Interviewer: How does a nanobody grip a surface where greasy side chains lie among charged and polar ones?

Designer: It has to cover the hydrophobic groups while giving any buried polar group a partner in place of water. That is the problem on these strands and loops of a bacterial FHA domain-containing protein. All structures and binding outcomes here are computed predictions, not measurements.

Interviewer: The target sequence is: MAKLVQIKDGSAGVVFPIQKAKITLGRDESNDICLNDSLVSKFHAVIEITVNNAKGGVYEYILQDLESTNNTYVNDQMINLHRLSEGDRIRIGTNNFTFDDSEDQRLDETAKLHKSWIPGVYYTGPK

The starting nanobody is: QVQLVESGGALVQPGGSLRLSCAASGFTSHYDSERWYRQAPGKEREWVAGIVFIGDYTSYEDSVEGRFTISRDDARNTVYLQMNSLKPEDTAVYYCTKRVYYIYATTPDEYWGQGTQVTVSS

Predicted complex (target, then binder):
Amino acid sequence: MAKLVQIKDGSAGVVFPIQKAKITLGRDESNDICLNDSLVSKFHAVIEITVNNAKGGVYEYILQDLESTNNTYVNDQMINLHRLSEGDRIRIGTNNFTFDDSEDQRLDETAKLHKSWIPGVYYTGPK
Amino acid sequence: QVQLVESGGALVQPGGSLRLSCAASGFTSHYDSERWYRQAPGKEREWVAGIVFIGDYTSYEDSVEGRFTISRDDARNTVYLQMNSLKPEDTAVYYCTKRVYYIYATTPDEYWGQGTQVTVSS
Repeated sequence: MAKLVQIKDGSAGVVFPIQKAKITLGRDESNDICLNDSLVSKFHAVIEITVNNAKGGVYEYILQDLESTNNTYVNDQMINLHRLSEGDRIRIGTNNFTFDDSEDQRLDETAKLHKSWIPGVYYTGPK
Repeated sequence: QVQLVESGGALVQPGGSLRLSCAASGFTSHYDSERWYRQAPGKEREWVAGIVFIGDYTSYEDSVEGRFTISRDDARNTVYLQMNSLKPEDTAVYYCTKRVYYIYATTPDEYWGQGTQVTVSS
């Protein structure tokens, strides 16, 4: 089970398991990860889980910036749409996270997939 | 070929309503956003409303929030702007735009329609 590990003062902080097909991040209280930071848009970013059937049904985690005011950064580069990899560093406003997709010995939990998520449409069509 | 075509602009009285449509054709991306902009004579083009496909998050410029509603019909590849309680200051050419995002790309592709005129006057 993949997770976001908050980095606070150089050390790991709160851990956010990615247990839903869609995890929202933003300043608004309705987000799954609510960031009390004036540099964060009300609805700033989302991580969606997709299934890549071309690779045998593996889960992939897609981070999308929701056209935020101050952007979303992965590994110090501004992104609009980014497939997350183990160890990716995510910055939203003053908040820093590490994406941890290390194998967890817990049994697989079925992630809820949003109906509008078609796991291969974006990844089965690239050139 | 990709194309965006706006329609629905008209002359209306203050307090009236209009629905603008933006029909998209030739697009195959699943990760996109749509926006409406407007430009009044002698003024800079300004953002009015937006919708981001992933999660269907909508947003509005402060002066139209509560009066305008953006929505999309995926089956028809069409984005709508429902405009209620129209005021003379809403008079402008309205443009729809579409941004298409690609994995790891730093700049989305951006497409514009040719615009549709909305005039609010007695």

Numbering is sequential along each chain, with no antibody scheme, and each mutant is compared with the template, the best design so far.

Take V52I+Y104D. In CDR2, Val52 rests against target Leu66 and Glu67. In CDR3, Tyr104 lies on target His82 and Arg83 and hydrogen-bonds to the backbones of Leu81 and Arg83. Does this mutant retain less affinity than the start?

Designer: No, it is predicted to hold more, and becomes the template. Ile52 keeps the same neighbours, perhaps filling the space better. Asp104 keeps the backbone pairing with target Leu81 and trades the Arg83 contacts for a hydrogen bond to His82. Either mutation could be responsible.

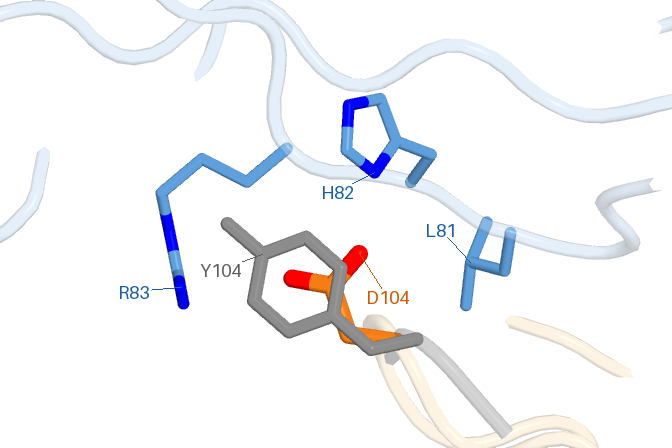
Y104D beside target Leu81, His82 and Arg83, with the old side chain gray, the new one orange and target residues blue. In every panel, a dashed line is a polar contact in that particular model; the text goes by what most predictions agree on, which may be fewer bonds.

Interviewer: In F53S+D104G+A105V, Phe53 grazes target Gln64, Asp104 bonds to Leu81 and His82, and Ala105 brushes Asn80. Does binding drop?

Designer: No, predicted binding climbs, and all three carry forward. Ser53 has no stable contact, Gly104 keeps only the backbone bond to target Leu81, and Val105 just reaches that leucine. These contacts don't explain the gain.

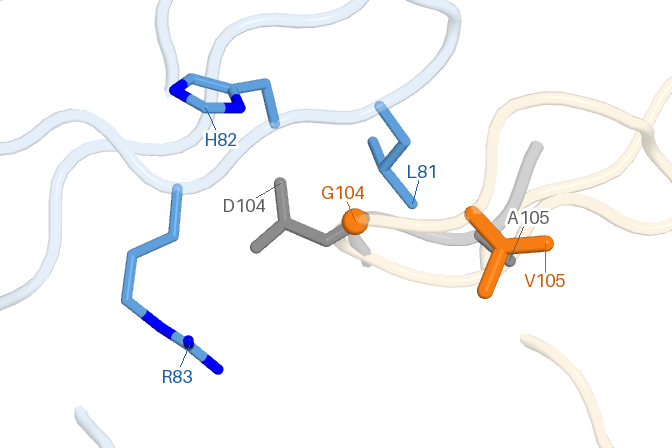
D104G+A105V beside target Leu81, His82 and Arg83.

Interviewer: Ile52 sits against target Leu66 and Glu67, and Asp56 has no lasting partner. Tyr101 hydrogen-bonds to target Glu67 and covers Asn80 and Leu81. Does I52F+D56G+Y101F weaken or strengthen the grip?

Designer: It weakens the modelled grip, so the template stays. Phe52 additionally reaches target Gln64, and Gly56 remains unengaged. Phe101 keeps its packing but has no hydroxyl for target Glu67. That lost bond is a plausible cost, though the CDR2 mutations may contribute.

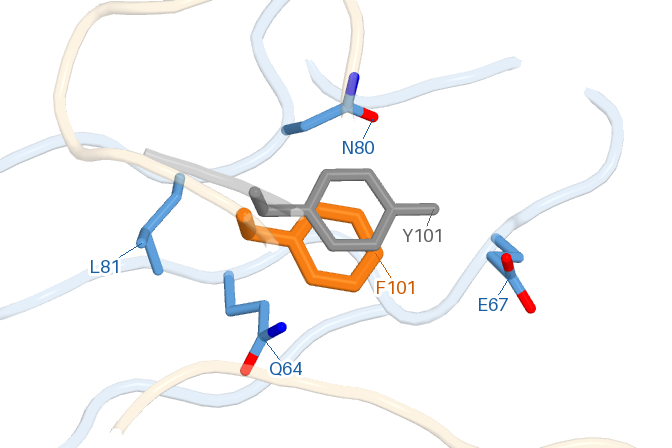
Y101F among target Gln64, Glu67, Asn80 and Leu81.

Interviewer: Arg35 in CDR1 forms a salt bridge with target Glu67, while Gly104 offers only its backbone to target Leu81. Would R35H+G104D bind less well than the template?

Designer: No, it is expected to bind better, and becomes the template. His35 hydrogen-bonds to target Glu67, and the binder's Arg99 takes over the salt bridge. Asp104 regains target His82 and now also pairs with Arg83. Matching charges at both places probably helps, though the mutations' shares can't be separated.

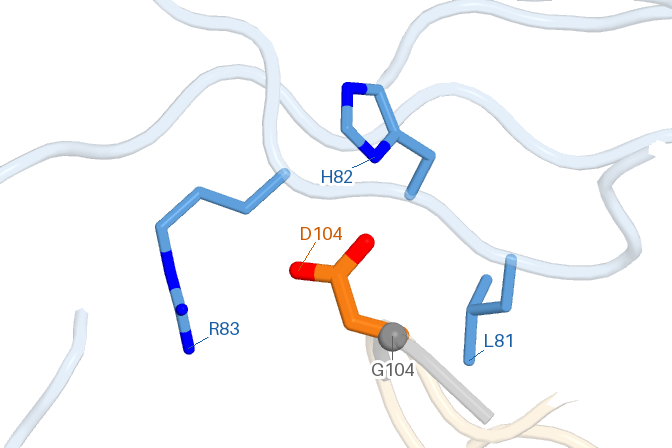
G104D beside target Leu81, His82 and Arg83.

Interviewer: Also in CDR1, Tyr31 hydrogen-bonds to target Glu48 and leans on Ile62 and Leu81, while Ser33 bonds to target Glu67. Does Y31F+S33K help or hurt?

Designer: It hurts predicted binding badly. Phe31 loses the bond to target Glu48. Lys33 lies along target Glu67 without forming a salt bridge, bonding instead to the backbone of Asp65. The binder's Ile52 and Ile54 also lose target Glu67 and Val46, respectively. Lysine may be too long here, compounding the missing hydroxyl.

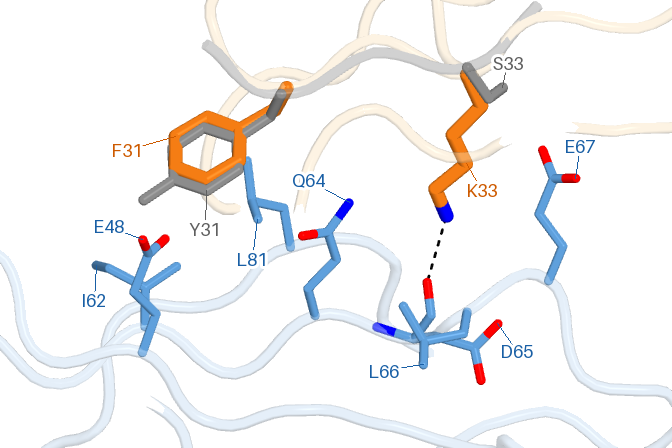
Y31F+S33K with target Glu48, Ile62, Asp65, Glu67 and Leu81.

Interviewer: H30R+Y31T replaces that same tyrosine, along with His30, which only skims target Glu48. Does the target get a stronger partner?

Designer: No, a weaker one in the prediction. Arg30 gains a salt bridge to target Glu48, but Thr31 touches only Leu81, giving up Glu48 and Ile62. The new charge pair apparently cannot make up for the tyrosine's reach.

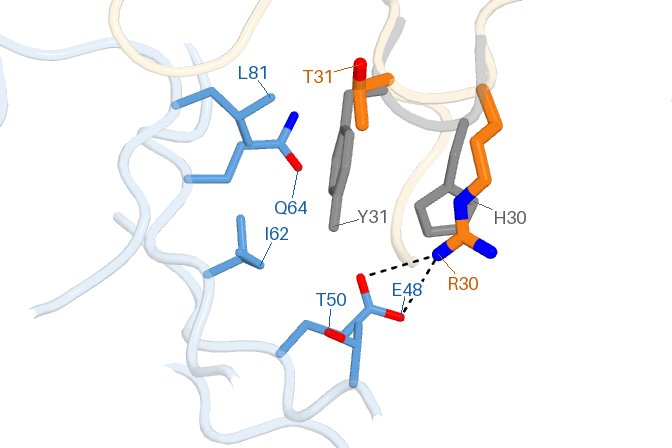
H30R+Y31T with target Glu48, Thr50, Ile62, Gln64 and Leu81.

Interviewer: In CDR3, Arg99 pairs with target Glu67, Ile103 rests on target Leu81 and Arg83, and Thr106's backbone bonds to target Asn80. Does R99Y+I103Y+T106V retain less affinity?

Designer: Yes, far less is predicted. Tyr99 hardly reaches target Glu67. Tyr103 spreads onto target Ile62 and His82, while the binder's Asp104 stops packing against that histidine. Val106 keeps the backbone bond. The lost salt bridge and crowding by the new ring at 103 are both plausible causes.

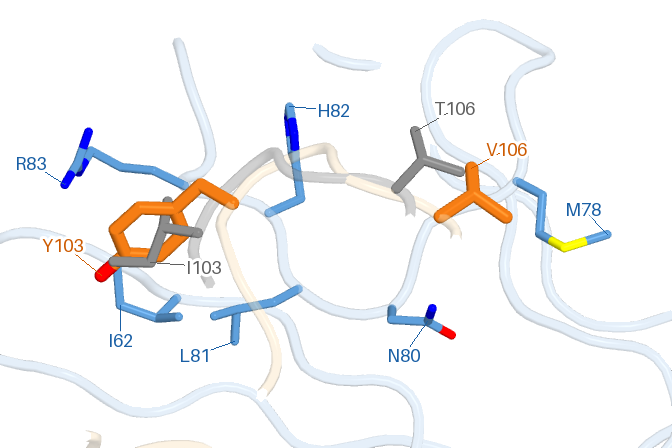
I103Y+T106V with target Ile62, Asn80, Leu81, His82 and Arg83.

Interviewer: Judge Y57S+D104H. Tyr57 in CDR2 covers target Phe43 and Leu66, and Asp104 engages target Leu81, His82 and Arg83. Does binding drop?

Designer: Yes, computed binding drops steeply. Ser57 scarcely meets the two hydrophobic residues, and His104 keeps target Leu81 and His82 but loses the Arg83 salt bridge. Since an earlier template manages with glycine at 104, I suspect the uncovered hydrophobic patch, though neither mutation is isolated.

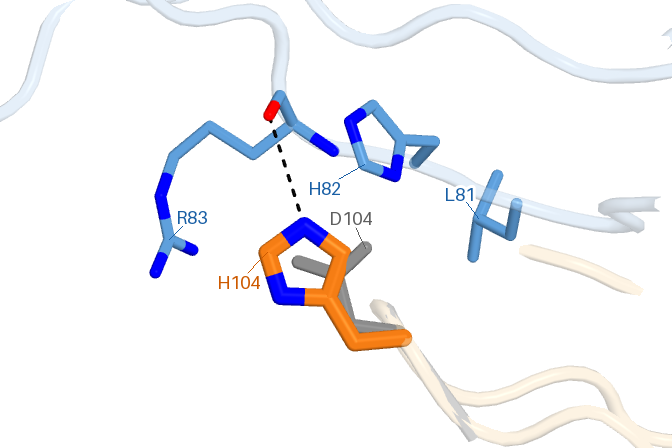
D104H beside target Leu81, His82 and Arg83.

Interviewer: What about S53F+Y57W? Ser53 has no settled contact, and Tyr57 lies over target Phe43 and Leu66. Is the grip weakened or strengthened?

Designer: Strengthened, by prediction, and this becomes the template. Trp57 covers both residues plus target Thr24, while Phe53 finds no steady partner. Elsewhere, the binder's His30 settles against target Glu48, and Tyr31 gains packing and a backbone hydrogen bond with target Gln64. The broader ring likely suits the hydrophobic patch, although Phe53 could act indirectly through loop shape.

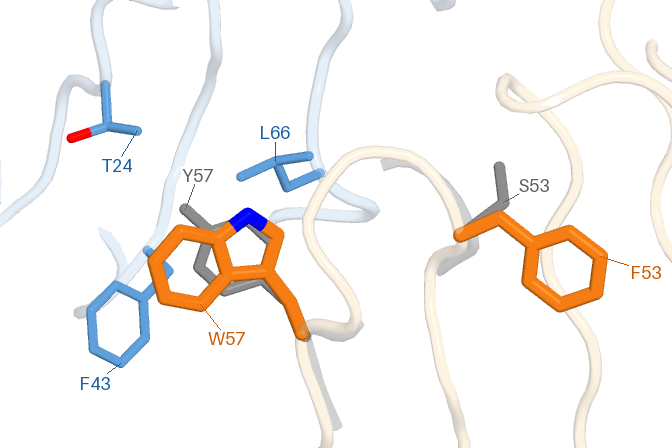
S53F+Y57W with target Thr24, Phe43 and Leu66.

Interviewer: R99K+I103R changes the arginine paired with target Glu67 and the isoleucine against target Leu81 and Arg83. Would it bind less well?

Designer: Yes, it is expected to bind far less well. No reliable bound arrangement emerges, so its contacts are unknown. On chemical grounds, Arg103 might repel target Arg83, and lysine may not reproduce arginine's hold on the glutamate.

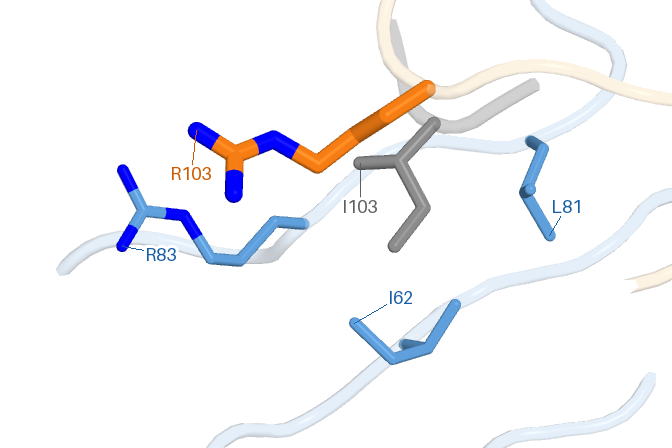
I103R with target Ile62, Leu81 and Arg83.

Interviewer: His35 hydrogen-bonds to target Glu67, and Asp104 holds the target strand from Leu81 to Arg83. Does H35Y+D104W help or hurt?

Designer: It hurts greatly in the prediction, and the binder's placement is too uncertain to read contacts from. Both replacements are bulkier and one removes a charge, so poor fit or a lost salt bridge could be involved.

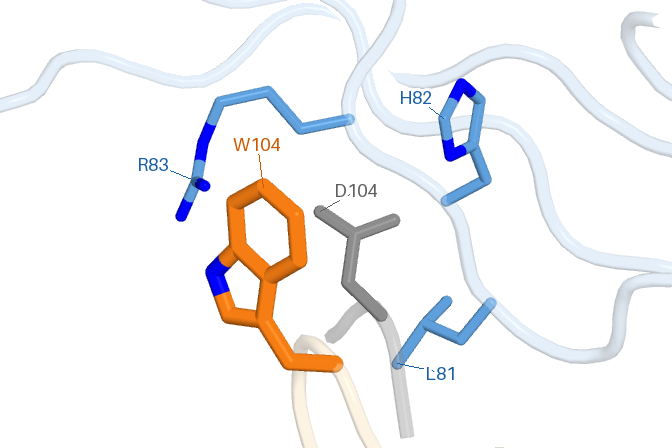
D104W, laid onto the template's pose, beside target Leu81, His82 and Arg83.

Interviewer: Tyr101 bonds to target Glu67 and nestles against it, Asn80 and Leu81. Tyr102 merely brushes that leucine. Does Y101W+Y102F make a stronger partner?

Designer: No, a much weaker one as modelled. Phe102 stays peripheral. Trp101 keeps target Asn80 and Leu81 but loses Glu67, and the binder's Tyr31 loses target Gln64. As with phenylalanine earlier, a ring at 101 without tyrosine's hydroxyl seems insufficient.

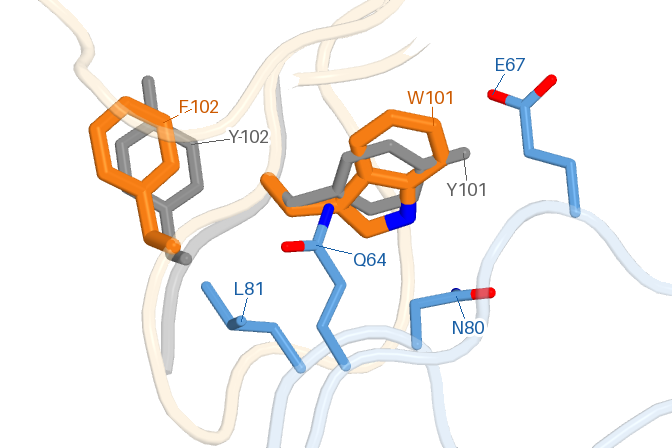
Y101W+Y102F among target Gln64, Glu67, Asn80 and Leu81.

Interviewer: Y31F+Y101E replaces the tyrosines that hydrogen-bond to target Glu48 and Glu67, respectively. Does it retain less affinity?

Designer: Yes, predicted affinity is far lower. Phe31 still meets target Ile62, Gln64 and Leu81, and Glu101 still meets target Asn80 and Leu81, but both bonds to the glutamates vanish. Glu101 also brings negative charge near target Glu67, which may add repulsion.

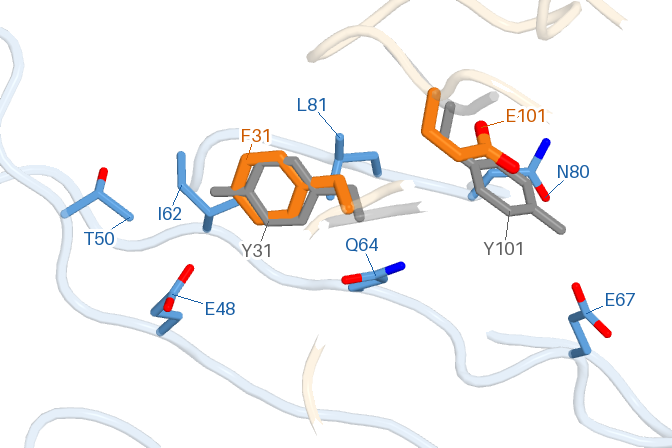
Y31F+Y101E with target Glu48, Ile62, Gln64, Glu67, Asn80 and Leu81.

Interviewer: Consider I52L+R99W+I103L. Ile52 touches target Leu66 and Glu67, Arg99 pairs with that glutamate, and Ile103 touches target Leu81 and Arg83. Does binding drop?

Designer: Yes, computed binding falls sharply. Both leucines keep those contacts, with Leu103 adding target His82, but Trp99 only lies against target Glu67. The binder's His30 and Tyr31 also lose their hydrogen bonds to target Glu48. Leaving both glutamates with fewer polar partners is the likely cost.

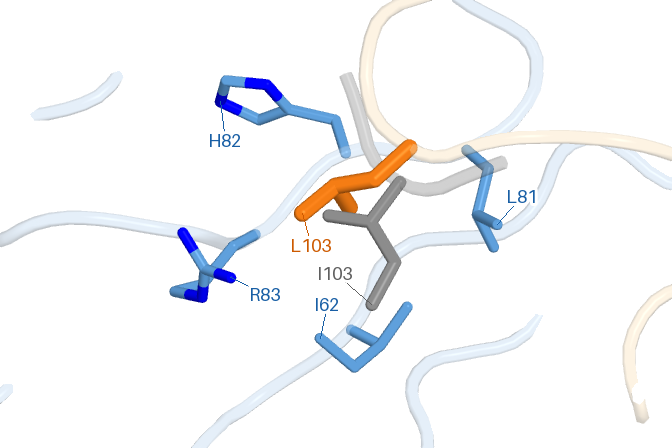
I103L with target Ile62, Leu81, His82 and Arg83.

Interviewer: His35 bonds to target Glu67, and Ile52 sits against target Leu66 and Glu67. Does H35R+I52F weaken or strengthen the grip?

Designer: It greatly weakens the predicted grip. Arg35 forms a salt bridge with target Glu67 and Phe52 keeps both neighbours, yet the binder's Tyr31 loses target Gln64 and Tyr101 no longer presses against Glu67. Two larger side chains may crowd this region and displace the tyrosines.

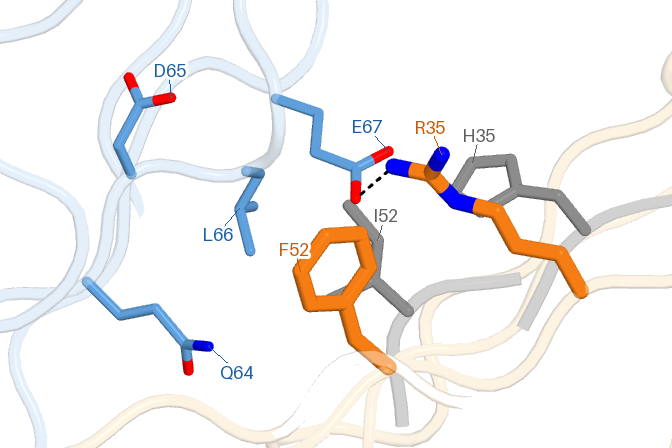
H35R+I52F with target Gln64, Asp65, Leu66 and Glu67.

Interviewer: Which design ranks highest overall?

Designer: The template left by S53F+Y57W. It differs from the start by R35H+V52I+Y57W+Y104D+A105V and is predicted to bind far better, with a confidently modelled interface. Its sequence is: QVQLVESGGALVQPGGSLRLSCAASGFTSHYDSEHWYRQAPGKEREWVAGIIFIGDWTSYEDSVEGRFTISRDDARNTVYLQMNSLKPEDTAVYYCTKRVYYIDVTTPDEYWGQGTQVTVSS

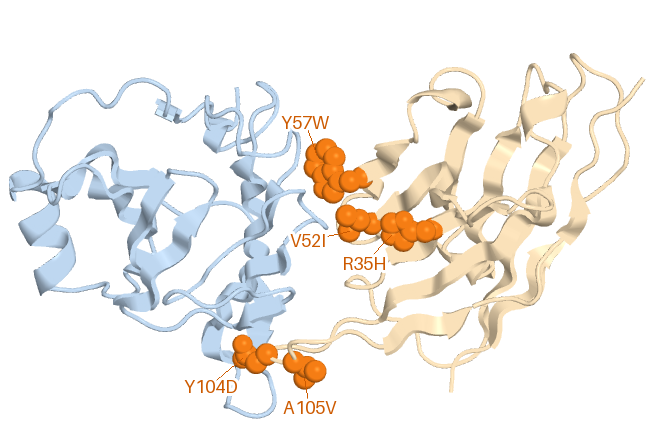
The whole final complex, with the target pale blue, the binder pale orange and side chains that differ from the start as orange spheres.

Interviewer: So what does this target want from a binder?

Designer: The predictions favor well-fitted polar partners for two target glutamates. Glu67 takes hydrogen bonds from the binder's Ser33, His35 and Tyr101 and a salt bridge from Arg99. Glu48 takes hydrogen bonds from the binder's His30 and Tyr31. Tyrosine seems to suit 31 and 101 because it supplies both a hydroxyl and a ring to lay against target Leu81.

They also favor hydrophobic cover from CDR2: Ile52 on target Leu66, Ile54 around target Val46, and a broad aromatic at 57 over target Thr24, Phe43 and Leu66. In CDR3, Ile103 lies against target Leu81 and Arg83, while the backbones of 104 and 106 bond to target Leu81 and Asn80. Aspartate at 104 complements target His82 and Arg83, though glycine is tolerated.

Mutants fare worse in the predictions when they remove those tyrosine hydroxyls, replace Arg99 and Ile103, shrink 57, or add bulk at 33, 35 or 52 beyond serine, histidine and isoleucine. Because the mutations come in groups, each of these preferences remains an inference.